Side-chain preferences at a nanobody interface with FKBP1A

The surface that the binder covers on the peptidyl-prolyl cis-trans isomerase FKBP1A consists of a hydrophobic pocket and its rim. Aromatic and aliphatic side chains line the pocket, charged residues run along one part of the rim, and a largely nonpolar loop forms another. The binder is a nanobody (VHH) of 114 residues.

Target sequence: MGVQVETISSGDGRTFPKRGQTCVVHYTGMLEDGKKFDSSRDRNKPFKFTLGKQEVIRGWEEGVAQMSVGQRAKLIISPDYAYGATGHPGIIPPHATLVFDVELLKLE

Starting binder sequence: DVQLQESGGGLVQAGGSLRLSCAASGSLSDFSYVGWWRQAPGKEREFVARISYDGSTKLADSVKGRFTISIDSAENTLALQMNRLKPEDTAVYYCFAYAMLDYWGQGTQVTVSS

The predicted pose of the binder on its target:
């Protein structure tokens, strides 16, 4: 299934991340039942990654690339685009579909 | 890149203690979780302990009451104090950190003789 992008708040609709650009985001990661497992907002520090460098799970590589600057979206990510059959023991179970609330703050 | 380096492993007699340390090239406070896993010969890697960004801890049942996990902010190191060691604690112990990606150290051998 991969990743589904559901807009929460529109971005500018024009400025999309390109490979090699650094994406600056806030995110909250949740299991399907809504249980939070991680959040940059809780740490009060935006998260940065460079698109195309595989610094994030595949669902983010493909999902954030579809977002324009200023957009906030729900990314619904199948296990094969996330942590797969292994999961992250004690944090993310095997075969977990994940939901990320991601806001693309800016590109650098 | 984040690099993790374990130290403090070695040979110890049953009932003894060891303290493992893990140094990180980046600030440990930037991770959602930091912790320890271990792998005994012929077994899968198993969870030992973790400490979250907010200071909360979780330990595996097999080590509760014997092991303590902590962060030394001034030294930017993660520690695992292991007391009342048993032969079944023999394993390679791996430092681990998580923030979207998994980061693993190369491991340090702990051998507990009977």
């Amino acid at each position: 299934m991969g990743v589904q992008v559901e807009t929460i708040s529109s971005g500018d609709g024009r400025t999309f991340p390109k490979r090699g650009q650094t994406c600056v985001v806030h995110y909250t990661g949740m299991l399907e039942d809504g249980k939070k497992f991680d959040s940059s907002r809780d740490r009060n520090k935006p998260f940065k990654f460079t698109l195309g460098k595989q610094e994030v799970i595949r669902g983010w590589e493909e999902g954030v690339a579809q977002m324009s600057v200023g957009q906030r979206a729900k990314l619904i990510i199948s296990p094969d685009y996330a942590y797969g059959a292994t999961g992250h023991p004690g944090i993310i179970p095997p075969h977990a579909t994940l939901v990320f609330d991601v806001e693309l703050l800016k590109l650098e | 890149d984040v690099q993790l380096q374990e130290s403090g492993g070695g040979l110890v007699q049953a009932g003894g203690s060891l303290r493992l340390s893990c140094a990180a090239s980046g600030s440990l406070s930037d991770f959602s979780y930091v912790g320890w896993w271990r792998q005994a010969p012929g077994k899968e890697r198993e969870f030992v302990a973790r400490i979250s960004y907010d200071g909360s801890t979780k330990l595996a049942d097999s080590v509760k009451g014997r092991f303590t996990i902590s962060i030394d902010s001034a030294e930017n190191t993660l520690a695992l104090q292991m007391n009342r060691l048993k032969p079944e604690d023999t394993a390679v112990y791996y430092c681990f950190a998580y923030a979207m990606l998994d980061y693993w150290g190369q491991g340090t051998q702990v051998t507990v003789s009977s």

Numbering is sequential along each chain and follows no antibody convention. In the starting design, M100 of the binder's CDR3 reaches into the pocket formed by target Y27, F47, V56, I57, W60 and F100. CDR1 and CDR2 meet the charged rim at target D38, D42, R43 and K45, while the target loop from H88 to I91 lies against residues from all three CDRs and the framework. The structures and binding effects described here are all computed, and experiments would be needed to confirm them. Each trial mutates the best design so far and is judged against it.

Trial 1. Y98G removes a CDR3 side chain that hydrogen-bonds to target Y83 and rests against both Y83 and H88. In this variant, the binder's predicted hold on the target is weaker, and the starting design is retained. No reliable bound structure emerges, so new contacts cannot be described. Glycine probably leaves a gap where the ring sat, and it may also make CDR3 more flexible.

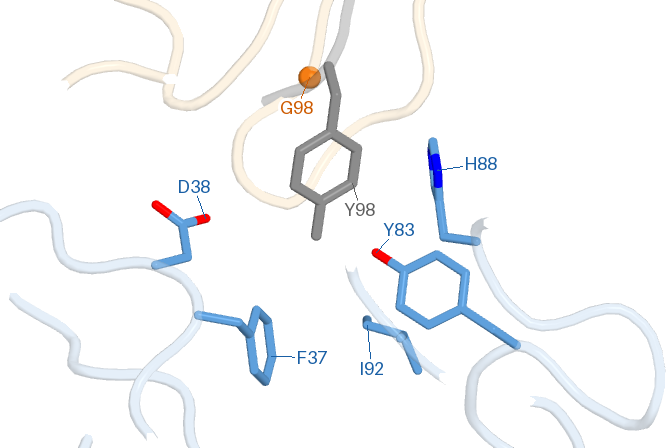
Close-up of Y98G, with the old side chain in gray, the new residue in orange, and target F37, D38, Y83, H88 and I92 in blue. Here and below, any dashes link polar atoms that lie close in one sampled model; only those that persist from model to model count as bonds in the text.

Trial 2. Y98K replaces the same tyrosine, beside target Y83 and H88, with a long, positively charged side chain. The mutation is predicted to destabilize the complex and is set aside. The binder cannot be placed on the target with confidence. Lysine has reach but no flat face, and its charge may be costly to bury at this site.

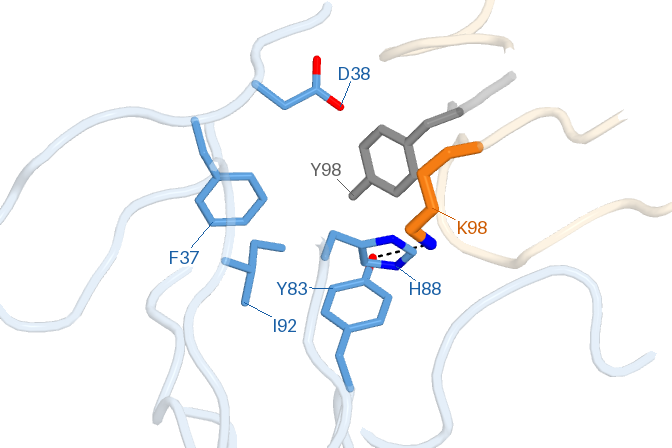
Y98K beside target F37, D38, Y83, H88 and I92.

Trial 3. Y98V offers target Y83 and H88 a small, branched hydrocarbon in place of the tyrosine ring. The variant looks, by prediction, like a worse binder than the best design so far, so tyrosine stays. Its binding geometry is uncertain. Taken with glycine and lysine, valine suggests that this position needs a broad ring and that nonpolar character alone is insufficient.

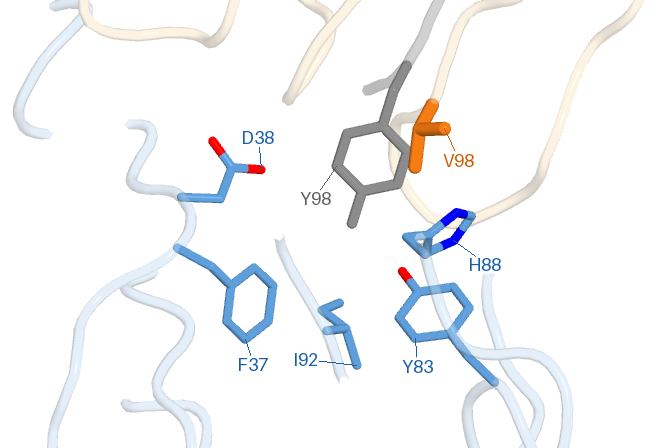
Y98V with target F37, D38, Y83, H88 and I92.

Trial 4. Y33F removes the hydroxyl from a CDR1 tyrosine that leans on target I91. When we introduce it, predicted binding holds about steady, and the mutation is not adopted. Phenylalanine keeps the contact with I91, which implies that the ring does whatever useful work is done here.

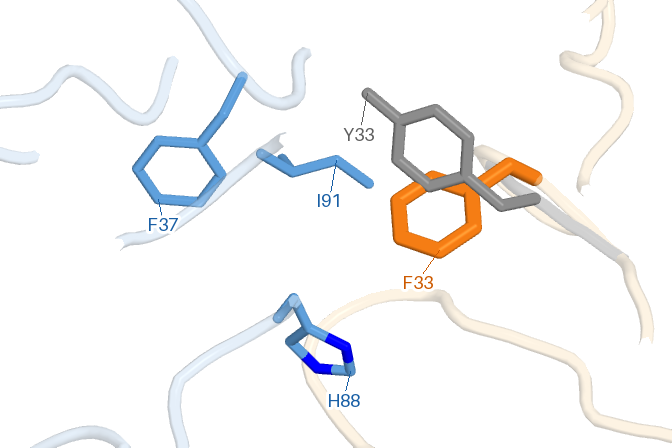
Y33F near target F37, H88 and I91.

Trial 5. Y33W/Y98K enlarges the CDR1 ring next to target I91 and substitutes lysine for the tyrosine touching target Y83 and H88. The pair seems to hurt modelled binding and is dropped. The variant has no dependable orientation on the target. Y98K is unfavorable alone and could account for the result, so the effect of tryptophan at position 33 remains unknown.

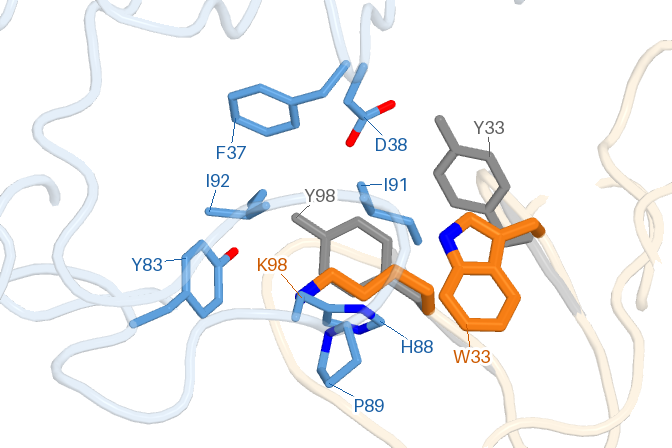
Y33W/Y98K laid onto the earlier design's pose, with target residues including F37, Y83, H88 and I91.

Trial 6. Y33F/Y98V alters the same tyrosines, the first adjoining target I91 and the second target Y83 and H88. With these mutations, computed binding comes out weaker than for the best design so far, which is unchanged. The contacts again cannot be assigned. The single mutations point to Y98V as the likely cause, since Y33F alone makes little difference.

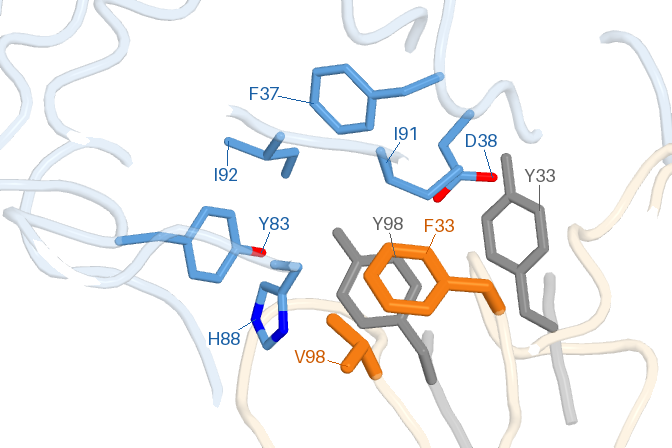
Y33F/Y98V among target F37, D38, Y83, H88, I91 and I92.

Trial 7. Y53G deletes a CDR2 side chain that hydrogen-bonds to target D42 and lies across D42 and R43. The binder's predicted hold is essentially unchanged, and the starting design stands. Glycine only grazes R43. The tyrosine's contacts therefore seem to contribute little on balance, perhaps because water serves these charged rim residues equally well.

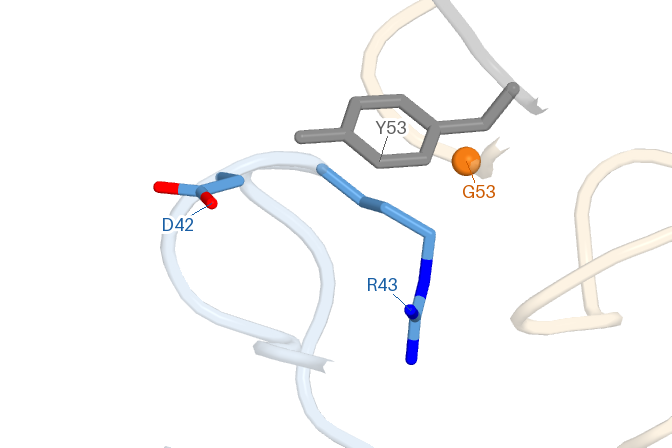
Y53G opposite target D42 and R43.

Trial 8. S32D puts a carboxylate in CDR1, where serine hydrogen-bonds to target D38 and R43. The computed outcome is a less stable complex, and the mutation is discarded. No trustworthy arrangement of the two proteins is obtained. Although aspartate could in principle pair with R43, crowding or repulsion from D38 plausibly outweighs that attraction.

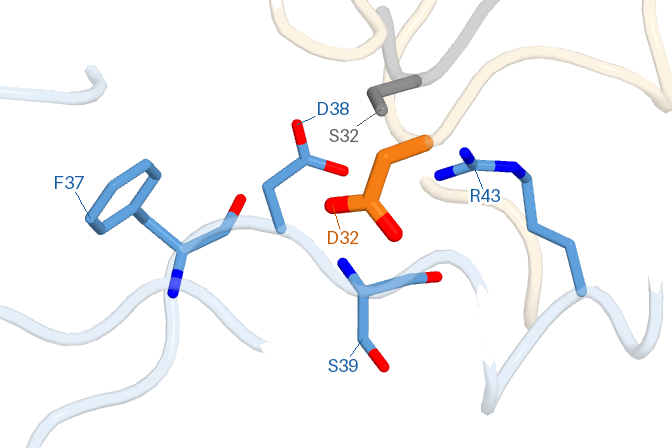
S32D beside target F37, D38, S39 and R43.

Trial 9. Y98W exchanges the CDR3 tyrosine that contacts target Y83 and H88 for a larger ring system. The variant looks like a far better binder in the prediction and becomes the best design so far. Tryptophan gives up the hydrogen bond to Y83 but still touches Y83 and H88, and it extends to target F37, D38 and I91. Binder Y53 also shifts, losing its hydrogen bond to target D42 and its contact with R43 while meeting K36, F37 and D38. The indole probably fills a recess that tyrosine only partly occupies, consistent with the poor results for glycine, lysine and valine.

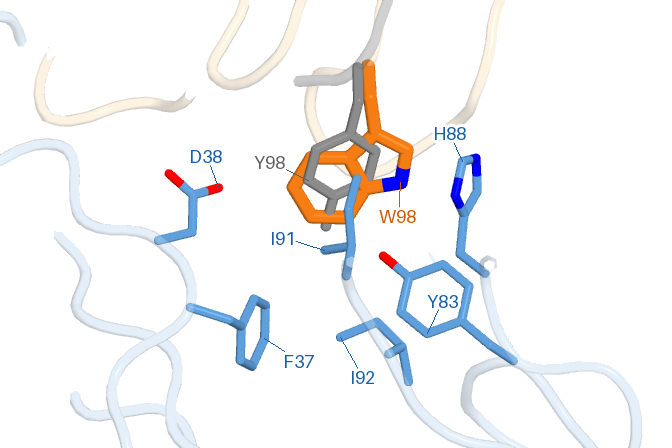
Y98W amid target F37, D38, Y83, H88, I91 and I92.

Trial 10. L101R changes a CDR3 leucine that now rests against target E55. On introducing it, we see tighter predicted binding, and it is carried forward with Y98W. Arginine stays against E55, forms a salt bridge with it and also contacts target F47. Elsewhere, binder D30 gains a backbone hydrogen bond to target R43 and closer contact with K45, binder S32 settles against target D38, and binder Y53 loses its recently acquired contacts. Arginine likely suits this site because its hydrocarbon stem can meet an aromatic ring while its tip complements an acid.

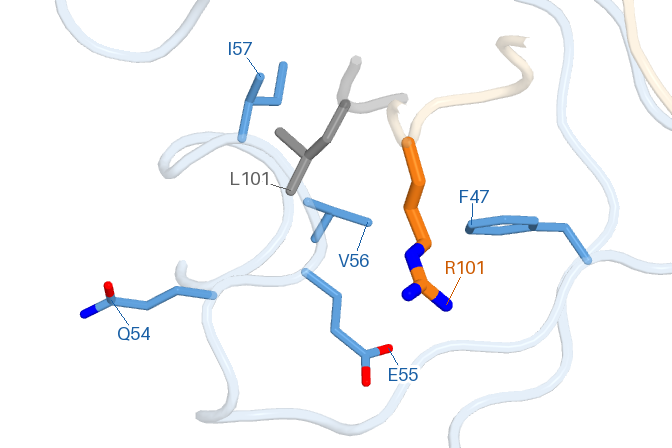
L101R with target F47, Q54, E55, V56 and I57.

Trial 11. R101H replaces that arginine, which engages target F47 and E55, with a shorter and mostly neutral residue. The mutation seems to hurt predicted binding, so arginine remains. Histidine touches E55 and hydrogen-bonds to its backbone, but the salt bridge and the F47 contact disappear. Binder D30 and Y53 also lose hydrogen bonds to the rim. As with leucine, the shortfall may reflect a lack of both reach and positive charge.

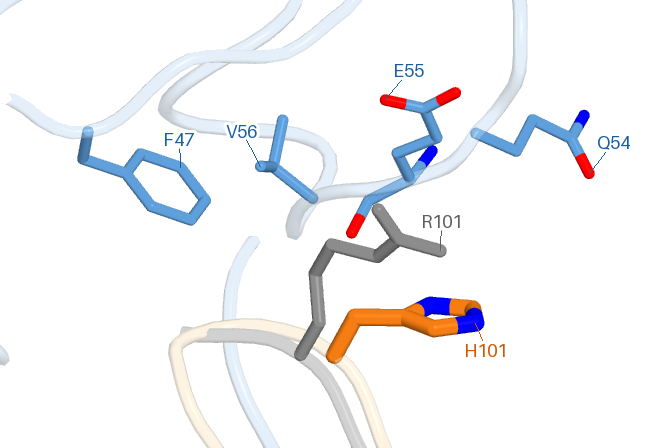
R101H near target F47, Q54, E55 and V56.

Trial 12. Y53H/A99E changes CDR2 and CDR3 together. At this stage binder Y53 lies against target D42 and R43 and hydrogen-bonds to the D42 backbone, while binder A99 only brushes target Y27, D38, R43 and F47. With both mutations, modelled binding comes out stronger than for the best design so far, and both are kept. H53 retains only the R43 contact, whereas E99 meets F47 and R43 and forms a salt bridge with the latter. Binder R101 also gains a hydrogen bond to the backbone of target K48. Better filling of the space around position 99 is a plausible explanation, but neither mutation is tested alone.

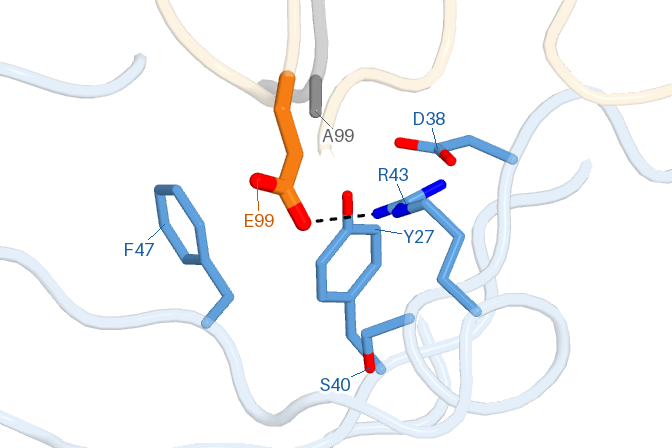
The A99E mutation with target Y27, D38, S40, R43 and F47.

Trial 13. Y33H/F96R replaces two aromatic residues that touch target I91, one in CDR1 and one in CDR3. Binder Y33 also hydrogen-bonds to the backbone of target F37. In this variant, the binder's computed hold is far weaker, and neither mutation is retained. H33 preserves the tyrosine's contacts, while R96 leaves I91 to lie against target H88 and hydrogen-bond to it. Binder W98 gains a hydrogen bond to H88 too, and binder S32 loses its bond to target R43. These changes do not readily explain so large a loss. Burying polar groups near I91 may be costly, although the two mutations cannot be separated.

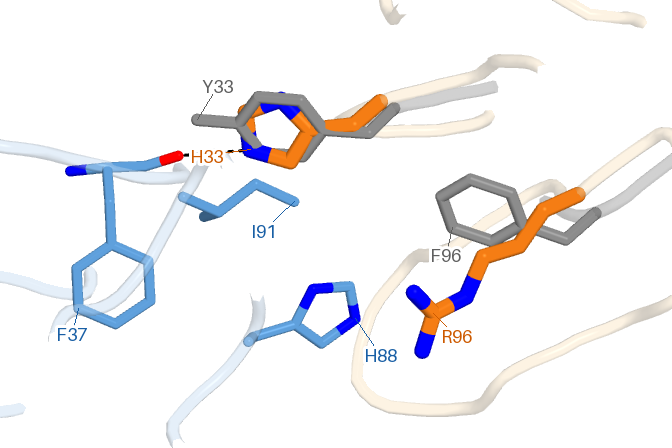
Y33H/F96R beside target F37, H88 and I91.

Trial 14. S32G removes the CDR1 side chain that sits against target D38 and hydrogen-bonds to D38 and R43. The mutation is predicted to stabilize the complex and joins the best design so far. Glycine has only marginal contact with those residues, but binder E99 now reaches target Y27. Given the result for aspartate, room at this position may be worth more than the serine's hydrogen bonds, either by relieving crowding or by letting the backbone adjust.

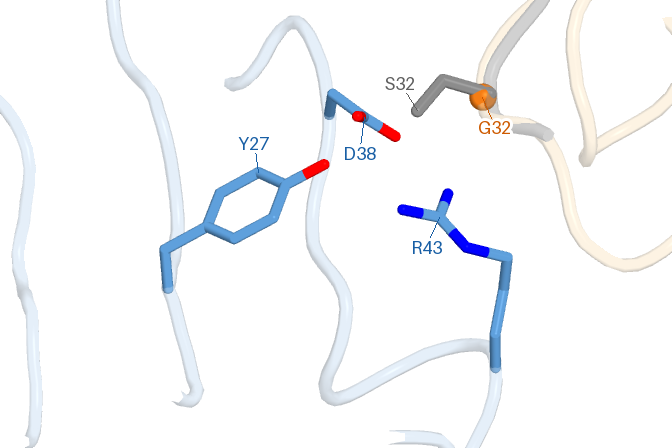
S32G near target Y27, D38 and R43.

Trial 15. E99V substitutes a nonpolar residue for the CDR3 glutamate that touches target Y27, R43 and F47 and pairs with the charge of R43. The modelled variant looks like neither a better nor a worse binder, so glutamate stays. Valine keeps only the F47 contact, while binder D102 comes to rest against target H88. The salt bridge thus appears dispensable, possibly because its benefit is offset by the cost of stripping water from the carboxylate.

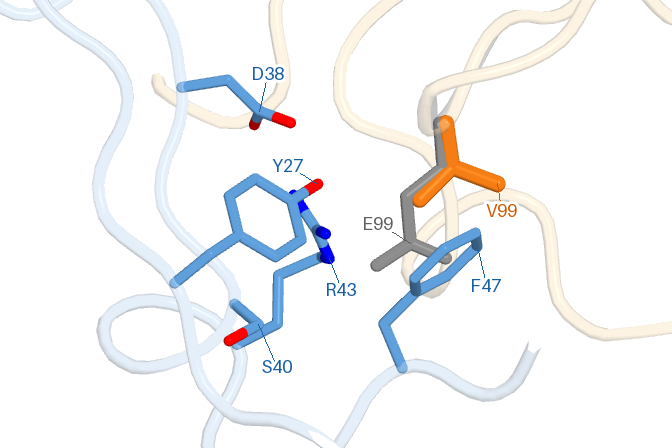
E99V among target Y27, D38, S40, R43 and F47.

Trial 16. Y33F returns in a new setting, where the CDR1 tyrosine contacts target F37 and I91 and hydrogen-bonds to the F37 backbone. If we introduce it, the expectation is steady binding, and tyrosine is retained. Phenylalanine loses the hydrogen bond but remains against both residues. As in trial 4, the hydroxyl appears to add little.

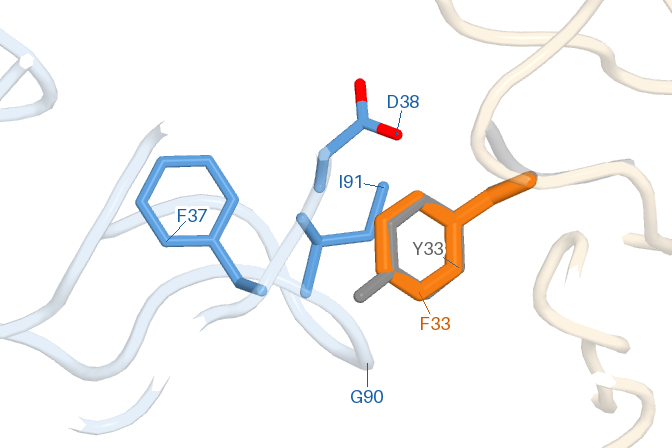
Y33F with target F37, D38, G90 and I91.

Trial 17. D102E adds a methylene group to the CDR3 aspartate that hydrogen-bonds to target H88. The mutation seems to hurt computed binding and is not kept. Glutamate maintains that bond, binder W98 gains a hydrogen bond to target Y83, and binder M100 touches target I57. However, binder R101 loses its bond to the backbone of target K48. The longer side chain may displace CDR3, but these mixed changes do not settle the cause.

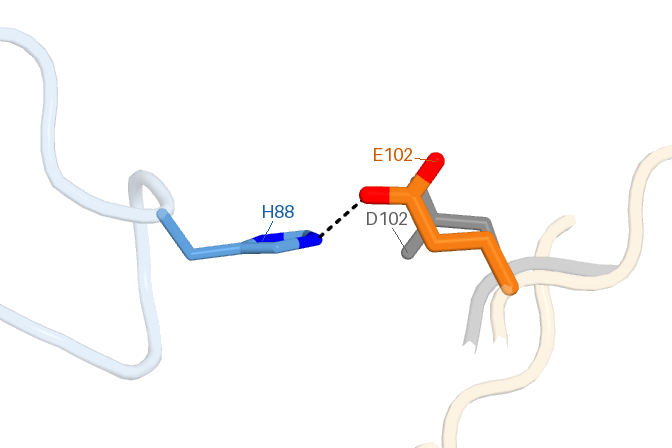
D102E beside target H88.

The best design overall is that of trial 14, which carries S32G/Y53H/Y98W/A99E/L101R. It is predicted to bind far better than the starting design, and its interface is modelled with confidence.

Final binder sequence: DVQLQESGGGLVQAGGSLRLSCAASGSLSDFGYVGWWRQAPGKEREFVARISHDGSTKLADSVKGRFTISIDSAENTLALQMNRLKPEDTAVYYCFAWEMRDYWGQGTQVTVSS

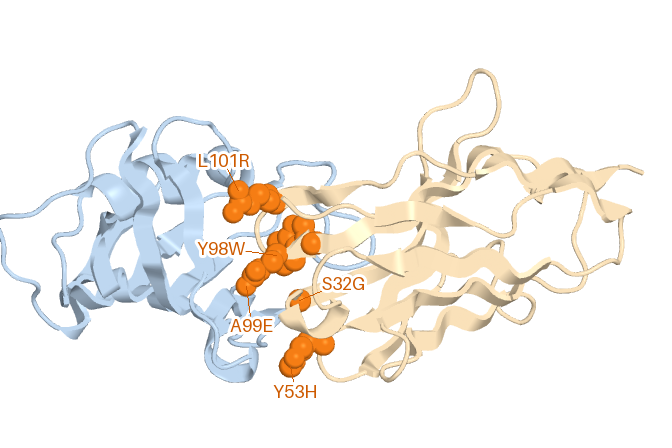
The whole final complex, with the target in pale blue, the binder in pale orange, and the side chains that differ from the start as orange spheres.

The predictions favor a binder whose CDR3 carries the interface. The clearest preference is for a large aromatic residue at position 98, where tryptophan spans target F37, D38, H88 and I91. Position 101 favors a long, positive side chain that reaches target F47 and E55, and position 102 favors aspartate over glutamate opposite target H88. Binder M100 occupies the hydrophobic pocket, although no alternative is tested, and position 99 accepts glutamate or valine about equally. Outside CDR3, glycine is preferred at 32, tyrosine or phenylalanine serves at 33, and position 53 appears tolerant.

The predictions disfavor small or nonaromatic residues at binder position 98, aspartate at 32 beside target D38, histidine in place of arginine at 101, and the combination of histidine at 33 with arginine at 96 near target I91. Overall, they favor broad nonpolar contact around the pocket and a charge matched to target E55, whereas an additional hydrogen bond is by itself a poor guide to improvement.